The target was a DUF4871 domain-containing protein from Bacillaceae, or possibly one domain of it. Its binding site comprised several strands and neighbouring loops, and the binder was a helical miniprotein of 72 residues.

Target sequence: MSGCFSEETKDEKAQFVMQNDDSPSYVSEADLKNIDWEKTVTKIGTNGNNDIFGNPNKVGYVGPDLHAKKIDKWLWHFFGKAEGKLTVVAYHQETSMKKPLLTSGYTRDFSGGAMNGADATMPSNVSLPSSGKWALLVYIDEQLFDTLVISVKNKVTE

Starting binder: QYTLEEYIYLLHQFSKKNPKNDKFTEKSLEKYLKKKTGTKGKLSSTAKKAIKFMNKYLKEEAELLRKRRRRQ

The binder's first helix lay along target Val62, Lys73 and Leu75, while its third ran past target Pro123, Asn125 and Arg108. Each trial made one mutation in the parent, the best design up to that point. All structures and outcomes were computed predictions, with no experimental confirmation.

## Trial 1: Position 53

Mutating phenylalanine 53 to tyrosine was expected to reduce affinity greatly. The ring, on the third helix, still rested against target Gly113 and Pro123, and its new hydroxyl hydrogen-bonded to target Thr121. That bond may not have repaid the cost of removing water from the hydroxyl.

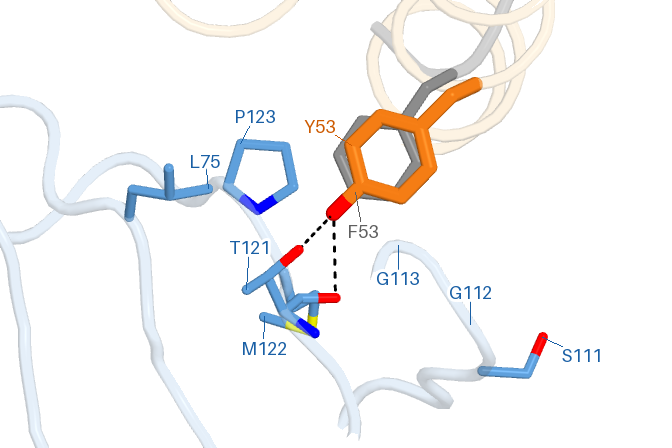
Phenylalanine 53 (gray) to tyrosine (orange), with target residues in blue, including Gly113, Thr121 and Pro123. Dashes in these pictures mark polar contacts in a single prediction; a bond that most other predictions lack is treated as absent in the text.

## Trial 2: Position 65

Changing leucine 65 to glutamate made the design far more likely to bind, by the model. Late in the third helix, leucine had only grazed target Thr103 and Ser104. Glutamate hydrogen-bonded to target Thr103 and Asn125, suggesting that this polar patch suited an acceptor better than a hydrocarbon. The mutant became the parent.

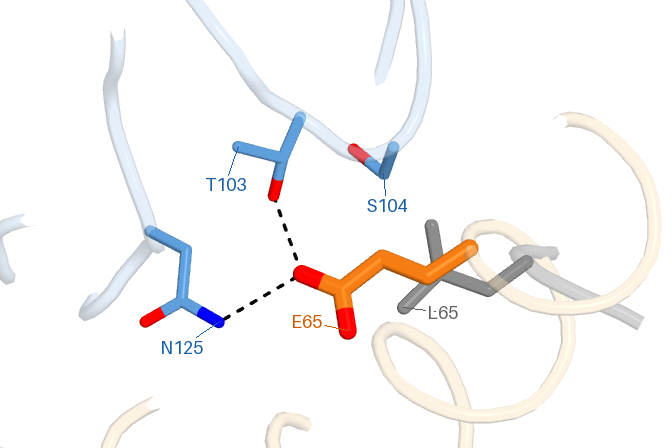
Leucine 65 to glutamate, beside target Thr103, Ser104 and Asn125.

## Trial 3: Position 15

With serine 15 mutated to threonine, the design outperformed the parent in silico. Both side chains leaned on target Lys73, but elsewhere on the first helix, binder His12 gained a hydrogen bond to the backbone of target Val62. The added methyl group may have seated the helix better. This mutation was also carried forward.

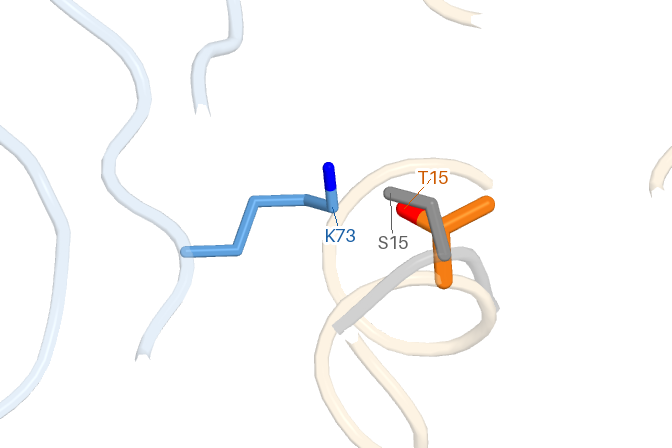
Serine 15 to threonine, beside target Lys73.

## Trial 4: Position 56

Changing lysine 56 to glutamate left the design much less likely to bind, by the model, and its placement became uncertain. This third-helix lysine had made no consistent contact with the target, so lost contacts could not explain the result.

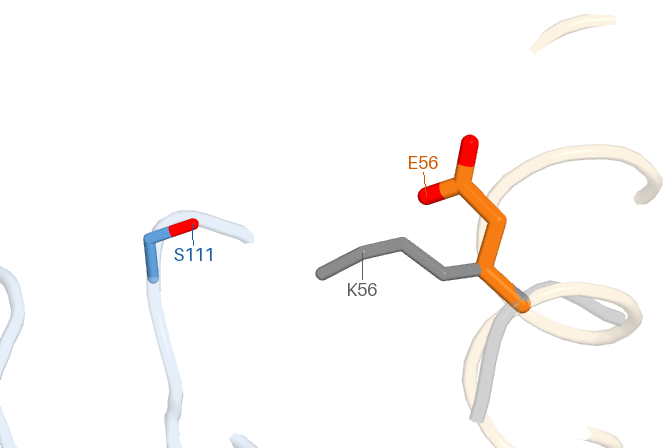
Lysine 56 to glutamate, overlaid on the parent's pose near target Ser111.

## Trial 5: Position 12

The mutation of histidine 12 to arginine underperformed severely in silico, yielding no reliable binding arrangement. Histidine had nestled against target Lys73, Trp74 and Leu75 while hydrogen-bonding to the Val62 backbone. A long, positively charged side chain may have fitted poorly so near the target's lysine.

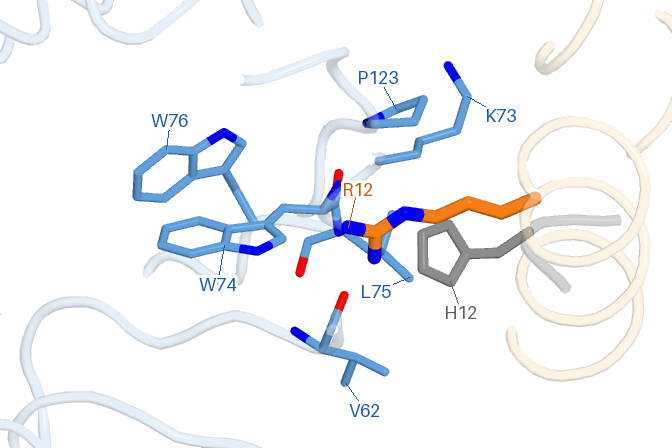
Histidine 12 to arginine, overlaid on the parent's pose near target Val62, Lys73, Trp74 and Leu75.

## Trial 6: Position 64

A large loss of affinity was expected from mutating leucine 64 to lysine, and the binder could no longer be placed with confidence. Leucine had rested against target Ser104 from the third helix. Lysine presumably brought an unwelcome positive charge close to target Arg108.

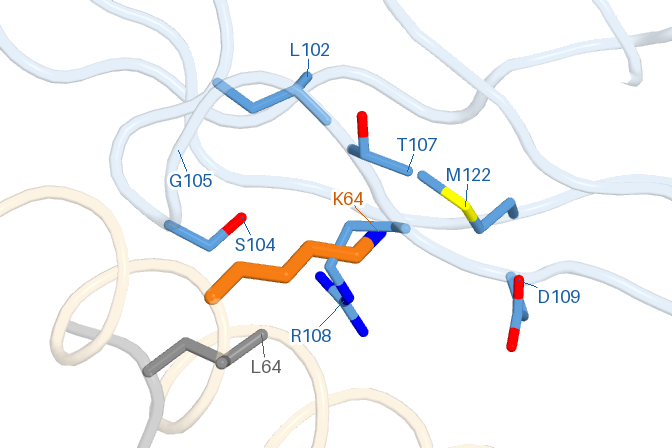
Leucine 64 to lysine, overlaid on the parent's pose near target Ser104 and Arg108.

## Trial 7: Position 58

Changing leucine 58 to tryptophan made binding less likely, by the model. This third-helix position traded a marginal contact with target Lys73 for one with Pro123, while binder Tyr9 lost contact with target Asn47 and His77. The bulky double ring may have disturbed how the helices sat together.

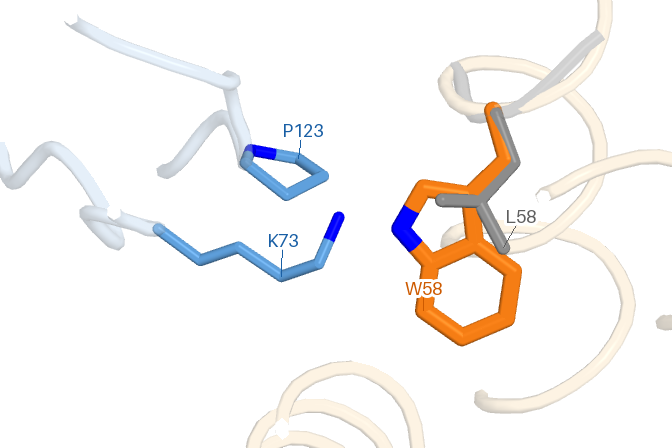
Leucine 58 to tryptophan, near target Lys73 and Pro123.

## Trial 8: Position 58

Mutating leucine 58 to tyrosine performed about as well as the parent in silico. Tyrosine met target Lys73 and Pro123 more fully, although binder Glu5 and Tyr9 each gave up contact elsewhere. A single ring apparently fitted without any net benefit, and leucine was retained.

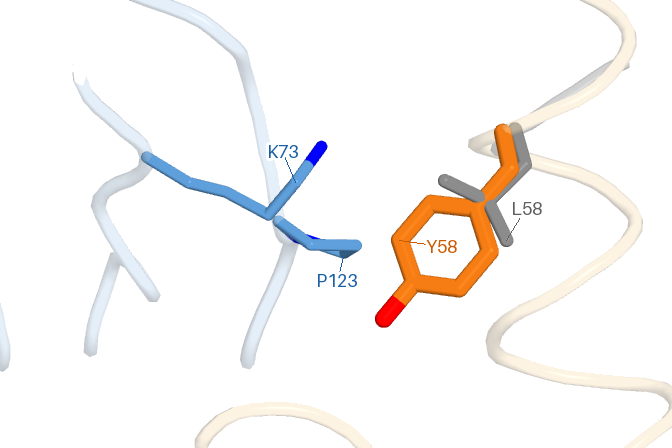
Leucine 58 to tyrosine, near target Lys73 and Pro123.

## Trial 9: Position 65

The change of glutamate 65 to arginine was expected to reduce affinity sharply. Arginine only brushed target Thr103 and Asn125, forfeiting glutamate's hydrogen bonds. Together with the original leucine, this suggested that the patch needed an acceptor, and that polarity alone was insufficient.

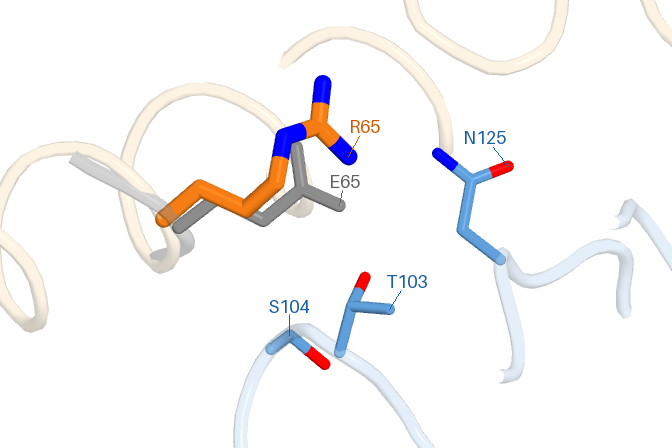
Glutamate 65 to arginine, beside target Thr103, Ser104 and Asn125.

## Trial 10: Position 61

With glutamate 61 mutated to serine, the design was far less likely to bind, by the model. From the third helix, glutamate had formed a salt bridge with target Lys73 and hydrogen bonds to the side chain and backbone of Asn125. Serine bonded only to target Arg108, probably lacking both the reach and the charge to sustain that network.

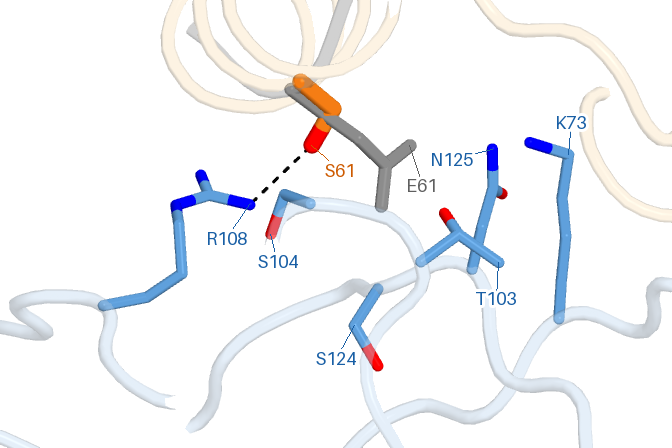
Glutamate 61 to serine, among target Lys73, Arg108, Ser124 and Asn125.

## Trial 11: Position 8

Mutating isoleucine 8 to proline greatly underperformed in silico. Isoleucine had touched target Met115, whereas proline met target Asn49 in a shifted pose, and binder Glu5 lost its hold on target Asn47 and Met115. Proline cannot donate a backbone hydrogen bond and probably distorted the first helix.

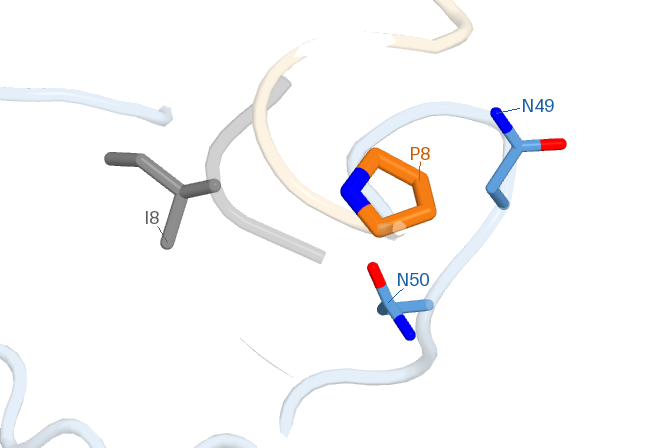
Isoleucine 8 to proline, with the parent overlaid on the new pose near target Asn49 and Asn50.

## Trial 12: Position 12

Affinity was expected to fall when histidine 12 was changed to methionine. Methionine still lay against target Lys73 and Leu75, but lost the contact with Trp74 and the hydrogen bond to the Val62 backbone. A flexible, nonpolar chain seemed only a partial substitute for a hydrogen-bonding ring.

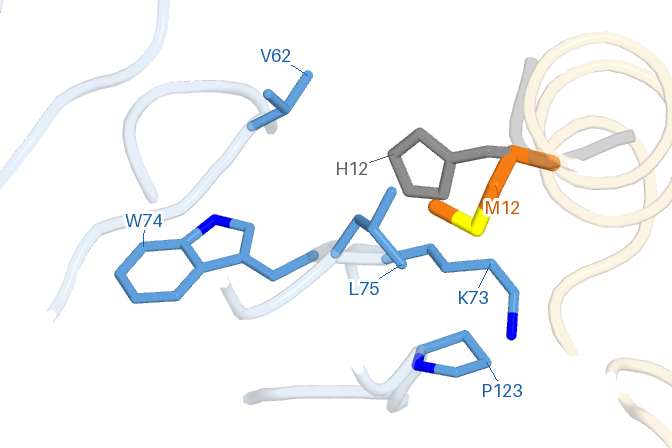
Histidine 12 to methionine, near target Val62, Lys73, Trp74 and Leu75.

## Trial 13: Position 9

Changing tyrosine 9 to asparagine left the design about as likely to bind, by the model. Tyrosine had spread from the first helix across target Asn47, Asn50, Val62, Leu75, His77 and Met115, while asparagine kept only the hydrogen bond to Asn47. The contacts did not explain why so much could be lost without penalty. Tyrosine remained in the parent.

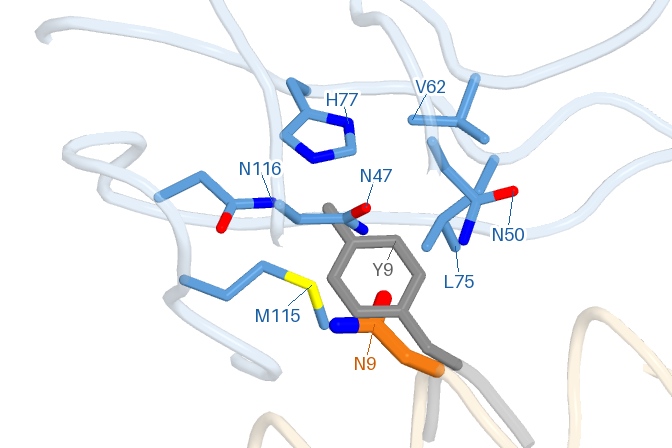
Tyrosine 9 to asparagine, near target Asn47, Val62, Leu75 and His77.

## Trial 14: Position 5

Mutating glutamate 5 to leucine was expected to enhance affinity. Early in the first helix, leucine gave up glutamate's hydrogen bonds to target Asn47 and Asn116 but stayed against Met115. Binder Thr3 also reached that methionine, and binder Leu4 and Ile8 settled against target Gly113. Nonpolar contact with this loop was apparently worth more than the lost bonds, and the mutant became the parent.

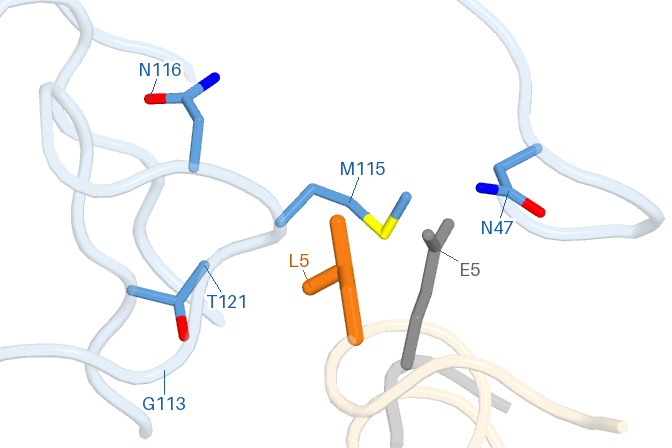
Glutamate 5 to leucine, near target Asn47, Gly113, Met115 and Asn116.

## Trial 15: Position 8

The mutation of isoleucine 8 to leucine roughly matched the parent in silico. Leucine kept the contact with target Gly113 but not Leu75. Unlike proline, either isomer presumably preserved the helix while presenting a nonpolar surface. Isoleucine was kept.

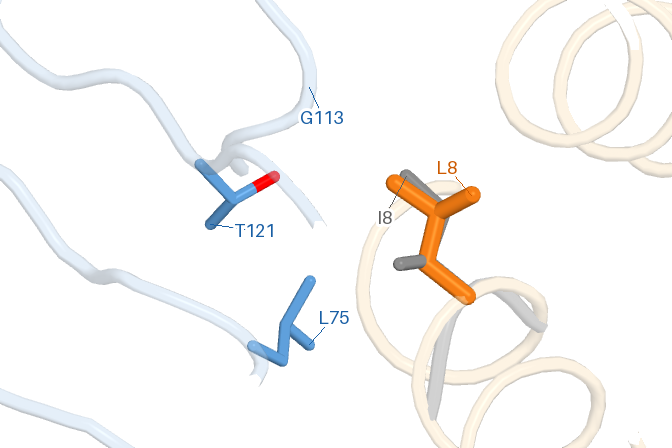
Isoleucine 8 to leucine, near target Leu75 and Gly113.

## Trial 16: Position 61

Binding became much less likely, by the model, when glutamate 61 was changed to lysine, and no dependable pose emerged. In this parent, glutamate formed salt bridges with target Lys73 and Arg108 and hydrogen-bonded to Asn125. Like serine, lysine removed the carboxylate, and it probably added repulsion.

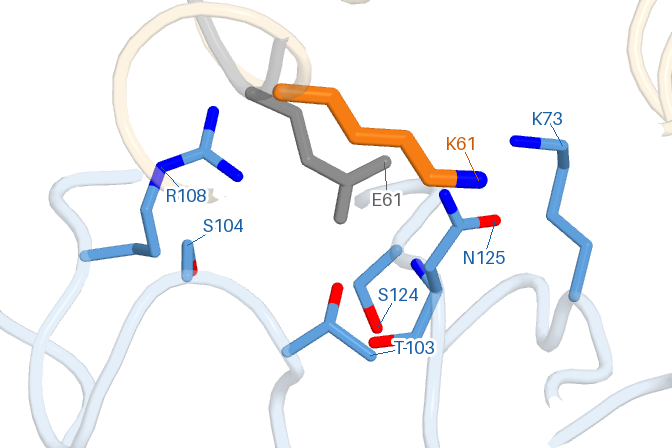
Glutamate 61 to lysine, overlaid on the parent's pose among target Lys73, Arg108 and Asn125.

## Trial 17: Position 12

Mutating histidine 12 to tyrosine was expected to leave affinity essentially unchanged. Tyrosine preserved the contacts with target Val62, Lys73, Trp74 and Leu75, hydrogen-bonding to the backbone of Val62 and also to Lys73. Given the results with arginine and methionine, a hydrogen-bonding aromatic ring appeared to be what mattered. Histidine stayed.

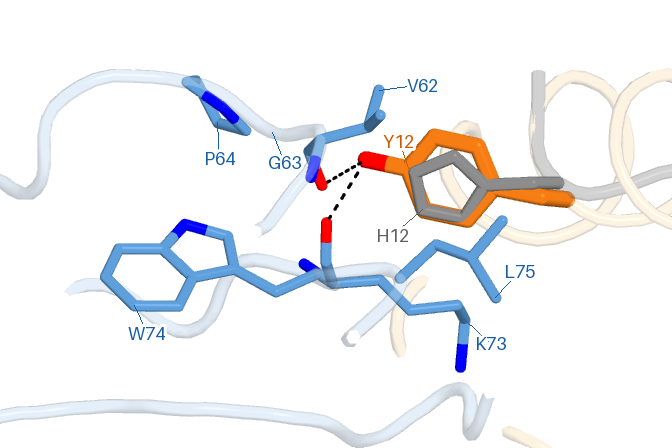
Histidine 12 to tyrosine, near target Val62, Lys73, Trp74 and Leu75.

## The design and its target

The best design came from trial 14 and combined leucine 65 to glutamate, serine 15 to threonine and glutamate 5 to leucine. It far outperformed the starting binder in silico, with a confidently predicted interface.

Final binder: QYTLLEYIYLLHQFTKKNPKNDKFTEKSLEKYLKKKTGTKGKLSSTAKKAIKFMNKYLKEEAELERKRRRRQ

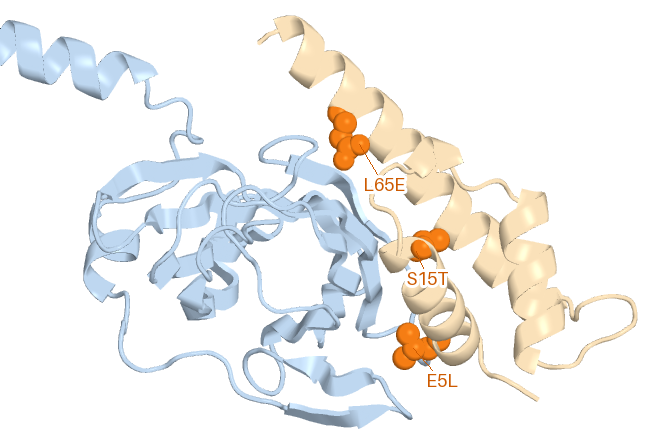
The final complex, with the target in pale blue, the binder in pale orange and the mutated side chains as orange spheres.

On the binder's third helix, the predictions favored glutamate at 61, facing target Lys73, Arg108 and Asn125, and at 65, facing target Thr103 and Asn125. Nonpolar side chains were preferred alongside them: phenylalanine at 53 against target Gly113 and Pro123, and leucine at 64 against target Ser104. On the first helix, they favored leucine at 5 beside target Met115, isoleucine or leucine at 8, histidine or tyrosine at 12 to reach the target's Val62 backbone, and threonine at 15 beside target Lys73. Position 9 tolerated a smaller residue despite its broad contacts.

The predictions argued against positive charge at binder positions 12, 61, 64 and 65, and against methionine at 12, serine at 61, proline at 8, tyrosine at 53 and tryptophan at 58. They also favored lysine over glutamate at 56, so adding negative charge appeared useful only where the target offered it a partner.